The starting design is a helical minibinder of 94 residues that lies against a loop-rich face of its target, a bacterial antibiotic biosynthesis monooxygenase.

Target sequence: MIARTWNGRVPAHHADGFERHLLATGVAEAARLAGYAGAQILRDEANGHVEFRLITYWDDWAAIRRFAGEELTAAVLYPGDEAYELIPGTTVRHHLVSFGHPLTERPDAA

Starting binder: MSANYTIEDLLKLFREYVALYLMYRRRRSAEIAEGMERVMRRIREALRQLRARGLSAAELERRIRAAAGIAGQYGEEFEREARALVRIFRRLSQ

Predicted structure:
């Protein structure tokens, strides 16, 4: 299993809108492809901006090529990204997932 | 030239070019401009391969317009870049 990590940041007032956009574009397209294994969106807010990290998980390199094409380290950007004043990472990192513990659903107040 | 581009690959590259173009229009940066140049080189190579395999300008235009219809929110800039792409394709036959 391979993790593909993208980073980008937006002004804090655009964060919720950008997350919905990211889910509707990059995550939705990835999730329709054979070999997609999941995704996580992480946030870190600092200095009036939110830094996003999107991690997508894939069975193998062939699955990633179906999503990203032959330039595997190039970020995949979408029309509409610019409306959120996105400062994009233009490259991505890949890592072999050597160990994972499944996330469990947590009830509220538990 | 080891990659074999499909028309679906070309349409994804074109979508990415439009994304970079729109971002460049709002915030000019050398990094985004370099990205546009890299993507355009890959678009030109994809066009050469697809033309060599028999893709017609009419079929290309039809597929781009269908993609633009899905992405209609991008407006006149997307249509302008789409027309430029078809002109590039026609010139490669010269």
């Amino acid at each position: 299993m391979i993790a593909r990590t993208w980073n980008g940041r937006v002004p804090a007032h655009h964060a919720d809108g950008f997350e919905r956009h990211l889910l509707a574009t990059g995550v939705a397209e990835a999730a329709r492809l054979a070999g997609y294994a999941g995704a996580q969106i992480l946030r870190d807010e600092a200095n009036g901006h939110v830094e996003f990290r999107l991690i997508t998980y894939w069975d193998d390199w062939a699955a990633i090529r179906r999503f990203a094409g032959e330039e595997l380290t190039a970020a995949v950007l979408y029309p509409g990204d610019e409306a959120y004043e996105l400062i994009p990472g233009t490259t991505v990192r890949h890592h072999l997932v050597s160990f994972g513990h499944p996330l469990t659903e947590r009830p509220d107040a538990a | 030239m080891s990659a074999n581009y499909t028309i679906e690959d070309l349409l994804k590259l074109f979508r990415e070019y439009v994304a970079l173009y729109l971002m460049y229009r709002r915030r000019r940066s050398a990094e985004i401009a370099e990205g546009m140049e890299r993507v355009m080189r890959r678009i030109r190579e994809a066009l050469r391969q697809l033309r060599a395999r028999g893709l017609s300008a009419a079929e290309l235009e039809r597929r781009i317009r269908a993609a633009a219809g899905i992405a209609g929110q991008y407006g006149e800039e997307f249509e302008r870049e789409a027309r430029a792409l078809v002109r590039i394709f026609r010139r490669l036959s010269q």

Every structure and outcome here is a prediction, with no experiment behind it. Residues are the binder's unless identified as the target's.

Helix 1 supplies most of the interface. R15, V18, A19, L22, M23 and R26 follow the target's stretch from L77 to P88. R15 also forms a salt bridge with target E29, and K12 hydrogen-bonds to the backbone of target R66. From helix 2, E31 hydrogen-bonds to target T90 and R42 pairs with target E71, while loop residue Y74 rests against target P79. Each mutant is made from, and compared with, the incumbent, the best design so far.

## Mutant 1

Consider L20→R/R27→K/Y74→S. Does it raise, lower or preserve binding?

It lowers predicted binding. In the incumbent, L20 grazes target L77, loop residue R27 grazes target I87, and Y74 leans on target P79. The mutant cannot be placed reliably. Serine probably cannot replace an aromatic ring against proline, though the other swaps may contribute.

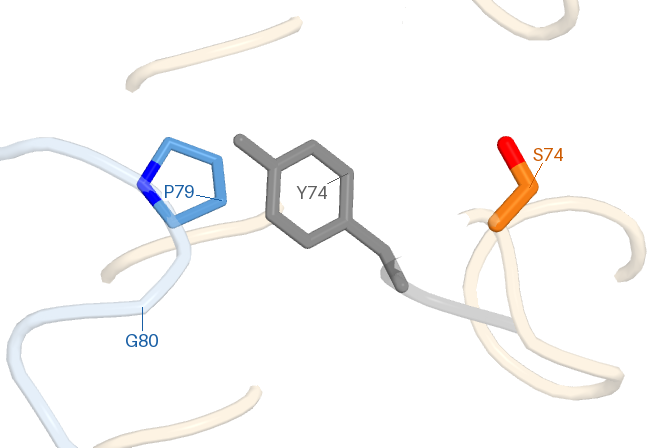
Y74→S near target P79 and G80, overlaid on the earlier pose, with the old side chain gray, the new one orange and target residues blue. These views use one predicted model apiece and draw its polar contacts as dashes; the discussion ignores those that don't recur across predictions.

## Mutant 2

Does R15→Y/A19→E/R42→N bind more tightly or more loosely than the incumbent?

More loosely, by prediction. R15 and R42 give up their salt bridges to target E29 and E71, and position 19 leaves target L77, Y78 and P79. The binder sits differently, with none of the new side chains in lasting contact. Removing positive charges while adding a negative one plausibly suits this acidic surface poorly.

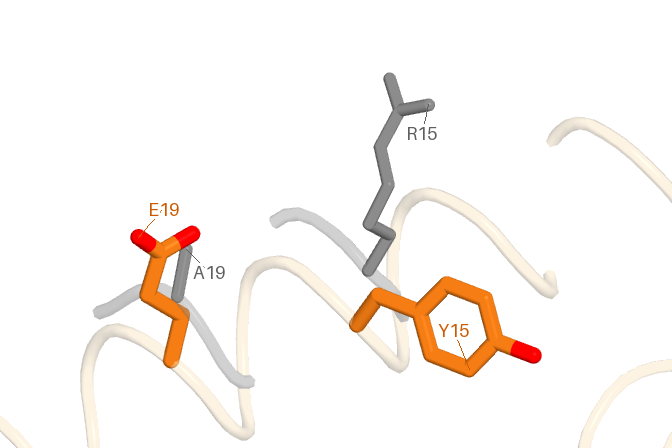
R15→Y and A19→E, with the old binder overlaid on the new pose.

## Mutant 3

How would K12→R/A19→W/E31→T change the interaction?

It is predicted to weaken it greatly. The swaps affect hydrogen bonds to target R66 and T90, as well as alanine's close fit against target L77, Y78 and P79. No dependable binding arrangement emerges. Tryptophan is probably too bulky for a spot filled by a methyl group, but its effect is not isolated.

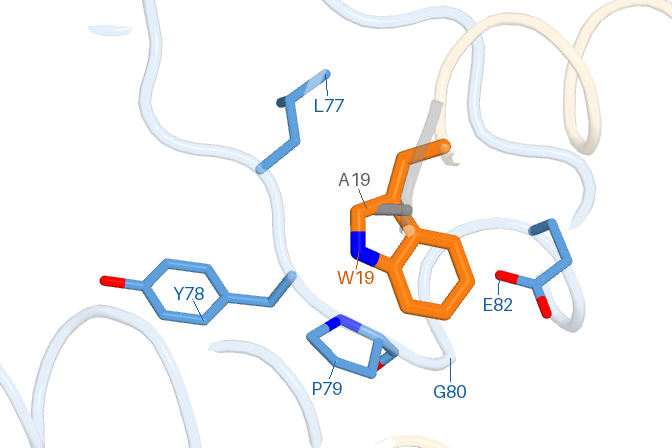
A19→W beside target L77, Y78, P79, G80 and E82.

## Mutant 4

Consider E16→V/L20→F/L22→Y. Does binding rise, fall or hold?

Predicted binding falls sharply. Beforehand, E16 and L20 only brush the target near its L77, while L22 lies against target P79 and E82. The mutant's placement is too uncertain to give new contacts. The added aromatic rings may keep helix 1 from settling against the target.

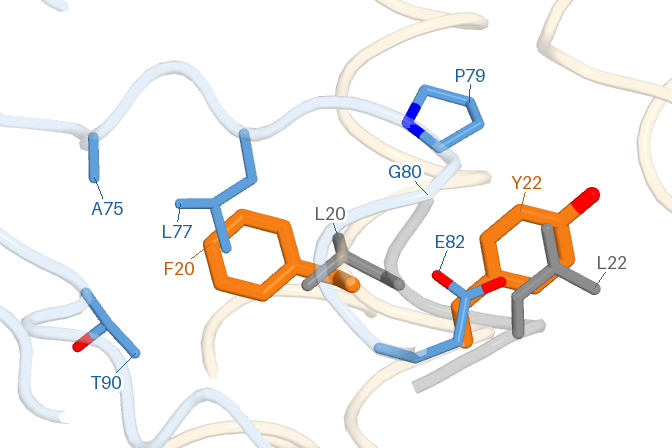
L22→Y and L20→F near target A75, L77, P79 and E82.

## Mutant 5

Would L22→F/E31→R/R42→K hold the target more tightly or more loosely?

Far more loosely, the prediction says, and with no trustworthy placement. A ring again replaces the leucine beside target P79 and E82. On helix 2, the partner of target T90 reverses charge and the partner of target E71 gets shorter. Any of these could be responsible.

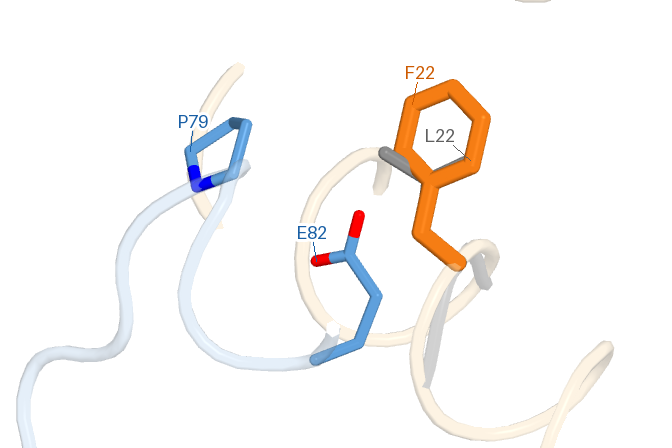
L22→F beside target P79 and E82, overlaid on the earlier pose.

## Mutant 6

What would E16→R/V18→T/A19→L do to the interaction?

It would be expected to weaken it. The binder adopts another pose: R16 meets target E82, T18 loses valine's contact with target P79, and position 19 moves from target L77, Y78 and P79 to target E82, L86 and P88. Leucine may be too large for alanine's site, which would also fit the glutamate and tryptophan results.

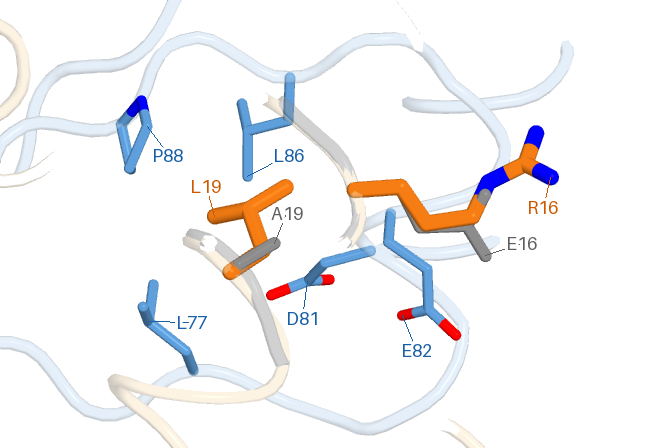
A19→L and E16→R near target L77, E82, L86 and P88, with the old binder overlaid on the new pose.

## Mutant 7

Consider A3→Q/R27→A/Y74→L. Is binding raised, lowered or preserved?

Computed binding is greatly lowered. Of these loop residues, A3 and R27 only skim target E70 and I87 respectively, whereas Y74 sits against target P79. The mutant has no convincing pose. As with serine, losing the tyrosine ring is a reasonable suspect, although both mutants also replace R27.

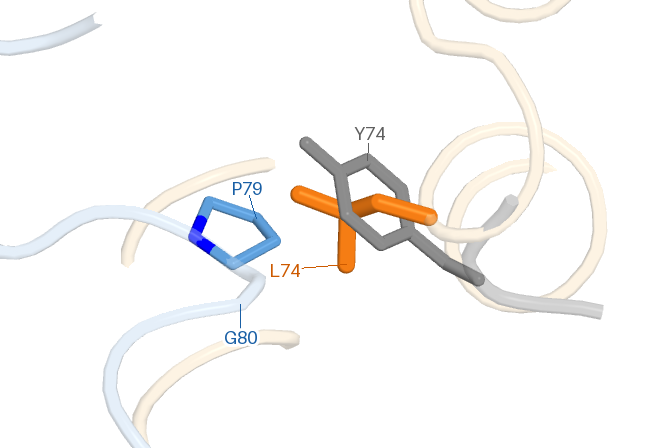
Y74→L near target P79 and G80, overlaid on the earlier pose.

## Mutant 8

Does E16→R bind more tightly or more loosely than the incumbent?

More tightly, by prediction, and it becomes the incumbent. Glutamate at this helix 1 position hardly reaches target A75 and L77. Arginine lies against target A74 and hydrogen-bonds to the backbone of target A75 and T90. The likely advantage is that it can donate hydrogen bonds to carbonyl oxygens, which glutamate cannot. The gain comes despite D9 approaching the similarly charged target E70.

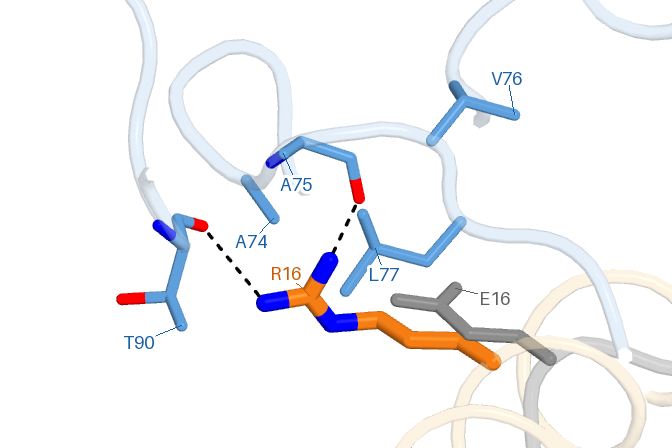
E16→R among target A74, A75, V76, L77 and T90.

## Mutant 9

How would R16→N/M23→L/G35→Q change the interaction?

It is predicted to strengthen it, and all three swaps carry forward. N16 keeps a backbone hydrogen bond to target A75 and exchanges the one to target T90 for target L77. Its amide, able to donate and accept, seems well suited to exposed loop backbone.

L23 retains methionine's contacts with target D81, E82 and P88 and also reaches target L86. On helix 2, Q35 meets target T90, where glycine makes no stable contact. Elsewhere, R26 gains a salt bridge to target E85, and D9 no longer sits close to target E70. No single swap can claim the improvement.

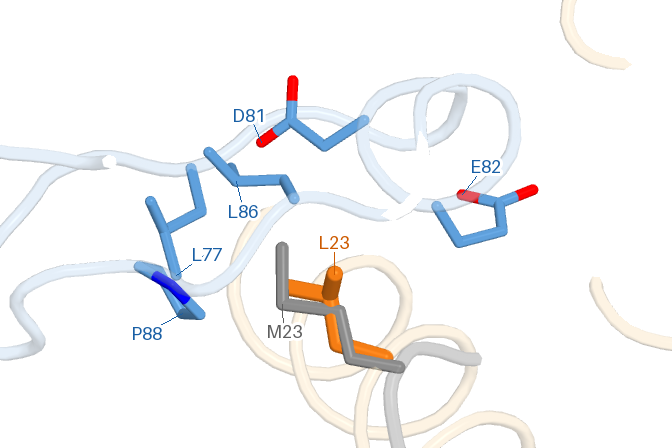
M23→L among target L77, D81, E82, L86 and P88.

## Mutant 10

Consider L22→Y/L23→F/R26→E. Does it raise, lower or preserve binding?

It lowers predicted binding severely. Y22 and F23 keep the leucines' contacts, and F23 even adds target L77. However, E26 loses the salt bridge to target E85 and puts a negative charge beside target E82. R27 gains a backbone bond to target L86 but leaves target I87, while N16 loses its bond to target A75 and I32 leaves target P88. Repulsion and extra bulk may both play a part.

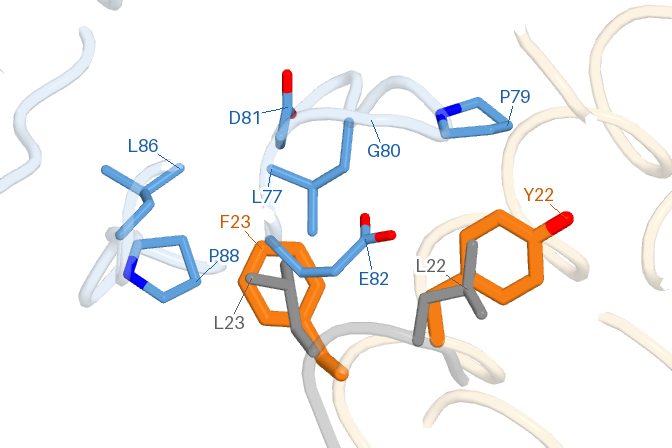
L23→F and L22→Y near target L77, P79, E82, L86 and P88.

## Mutant 11

Would R15→V make binding tighter or looser?

Looser, according to the prediction. Valine still touches target P79 but loses arginine's salt bridge to target E29 and its contact with target Y78. Farther along helix 1, L23 parts from target P88 and R26 from target E85. This lone swap suggests that arginine's reach and charge help seat the whole helix.

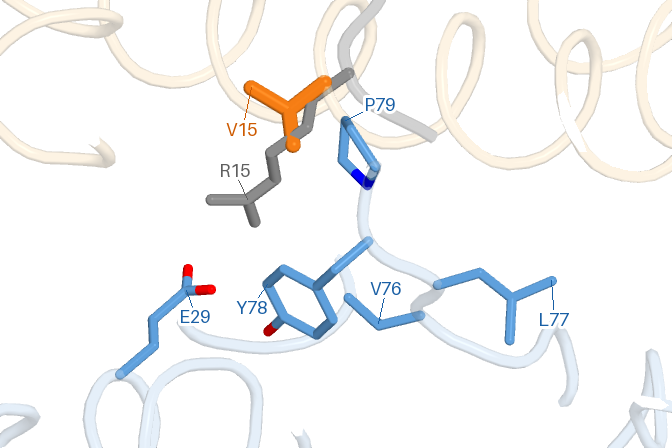
R15→V near target E29, L77, Y78 and P79.

## Mutant 12

How would A3→K/F14→N/I64→L affect the interaction?

It is expected to strengthen it, and this mutant becomes the incumbent. K3 touches target E70, as alanine does in the previous incumbent, and may add charge attraction, though no salt bridge appears. Positions 14 and 64, on helices 1 and 3, lack stable target contact before and after.

Y74 gains hydrogen bonds to target E82 and the backbone of target G80, while V18, L23 and R26 lose contact with target P79, P88 and E85 respectively. The binder may settle a little differently, but the contacts do not reveal which swap matters.

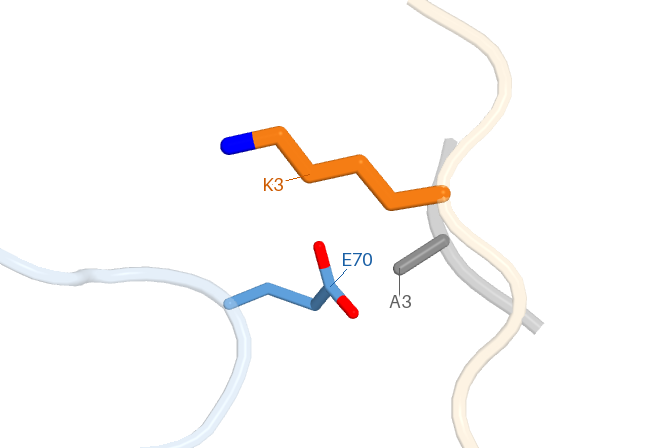
A3→K beside target E70.

## Mutant 13

Consider Y17→S/R26→K/A30→R. Does binding rise, fall or hold?

Predicted binding roughly holds, and the incumbent stays. K26 remains against target E82 without arginine's hydrogen bond to its backbone. Positions 17 and 30 do not consistently engage the target in either form. Keeping a positive charge near this acidic patch may be enough.

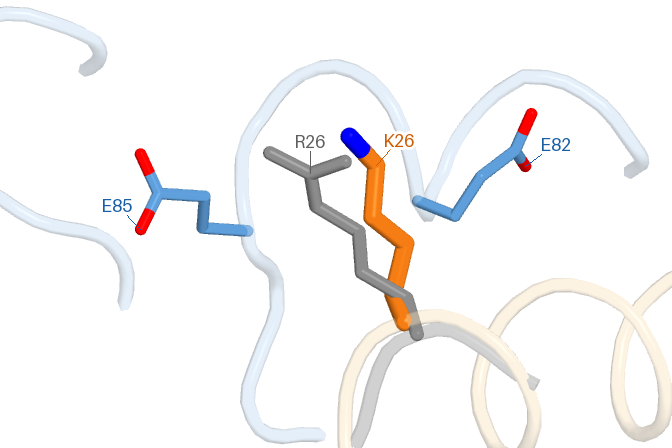
R26→K beside target E82 and E85.

## Mutant 14

Does R26→K/V39→A/A84→R bind more tightly or more loosely than the incumbent?

Neither: it is predicted to bind about as well, and it is not kept. Here K26 only grazes target E82, again suggesting that arginine's backbone bond is dispensable. Positions 39 and 84, on helices 2 and 4, make no lasting target contact before or after.

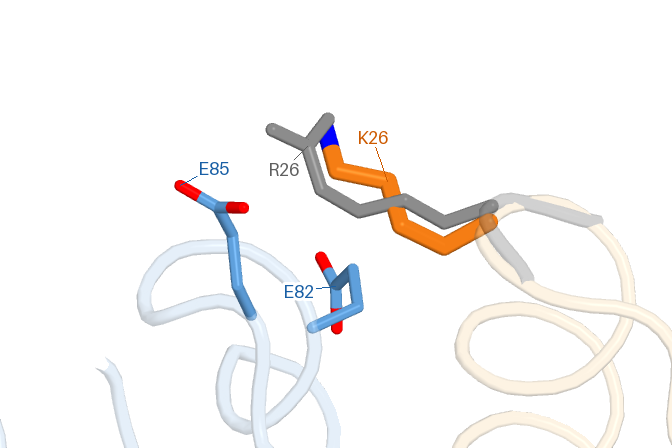
R26→K with target E82 and E85.

## Mutant 15

How would R87→E change the interaction?

It likely wouldn't, going by the prediction, so the incumbent stands. Neither side chain at this helix 4 position holds a contact with the target, which probably explains why reversing the charge matters so little.

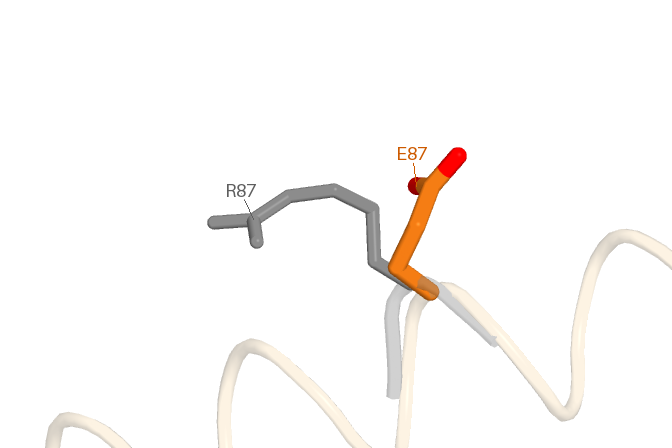
R87→E, with no target residue near enough to draw.

## Mutant 16

Consider R15→F/L20→N/L23→M. Is binding raised, lowered or preserved?

Modelled binding is much lower, and the binder shifts. F15 has no salt bridge to target E29 and lies against target L77, D81 and E82. Position 20 moves from target L77 to P79, and position 23 from target D81, E82 and L86 to Y78. I32 and Y74 lose contacts too. Since methionine fits the original pose, losing R15 seems a likelier cause, perhaps compounded by the polar N20.

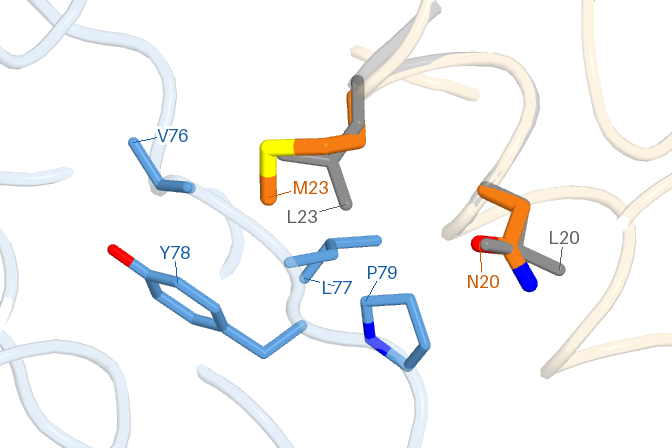
L23→M and L20→N near target V76, L77, Y78 and P79, with the old binder overlaid on the new pose.

## Mutant 17

Would R15→Q/L20→I/R26→F grip the target more tightly or more loosely?

Much more loosely, by prediction. Q15 keeps target Y78 but loses target E29 and P79, and I20 withdraws to a faint contact with target L77. F26 trades target E82 for E85, whose charge it cannot balance. Y74 also loses packing against target E82, and D9 nears target E70. Removing both arginines from an acidic interface plausibly accounts for much of the drop.

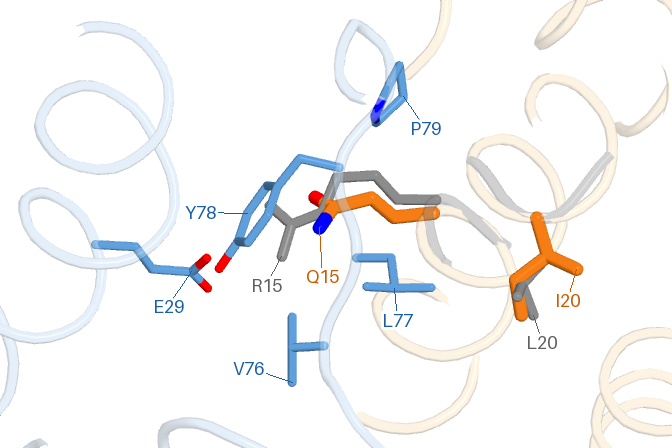
R15→Q and L20→I near target E29, L77, Y78 and P79.

## Mutant 18

What would Q73→P do to the interaction?

It is expected to leave it about the same, and the swap is not adopted. Neither residue steadily touches the target. Proline restricts the backbone, but the loop apparently tolerates that even next to Y74.

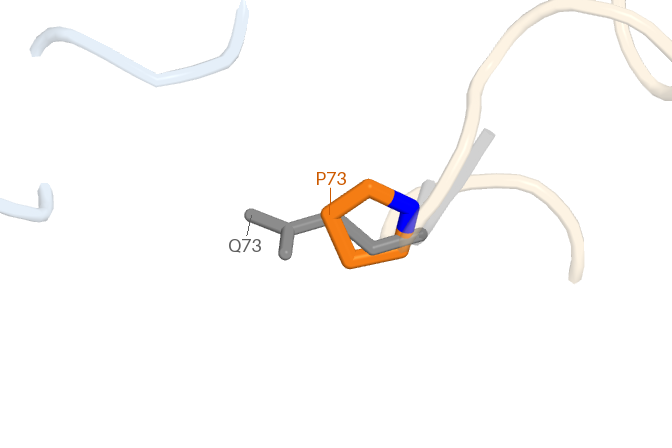
Q73→P, with no target residue close enough to show.

## The best design and what the target favors

The best design is mutant 12, which differs from the start by A3→K/F14→N/E16→N/M23→L/G35→Q/I64→L. Its predicted binding is far better than the starting design's, and its interface is modelled with confidence.

Final binder: MSKNYTIEDLLKLNRNYVALYLLYRRRRSAEIAEQMERVMRRIREALRQLRARGLSAAELERRLRAAAGIAGQYGEEFEREARALVRIFRRLSQ

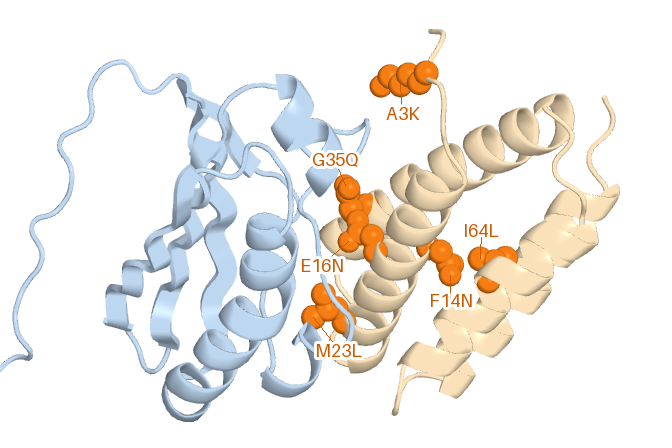
The final complex, with the target pale blue, the binder pale orange and side chains that differ from the start as orange spheres.

The predictions favor a helix that follows the target's L77 to P88 stretch and brings positive charge to the acidic residues around it. Single swaps give the clearest evidence: arginine at 15, which reaches target E29, Y78 and P79, and a hydrogen-bond donor at 16 for the target's backbone near A75. Arginine serves at 16, and the best design uses asparagine. Position 26 accepts arginine or lysine near target E82.

Combined swaps suggest, less firmly, a small alanine at 19, leucines at 20, 22 and 23, and tyrosine at 74 against target P79, G80 and E82. Around this core, K12 bonds to the backbone of target R66, E31 and Q35 meet target T90, and R42 pairs with target E71.

The predictions disfavor mutants that remove the positive charge at 15 or 26, enlarge 19, put aromatic rings at 20, 22 or 23, or replace Y74.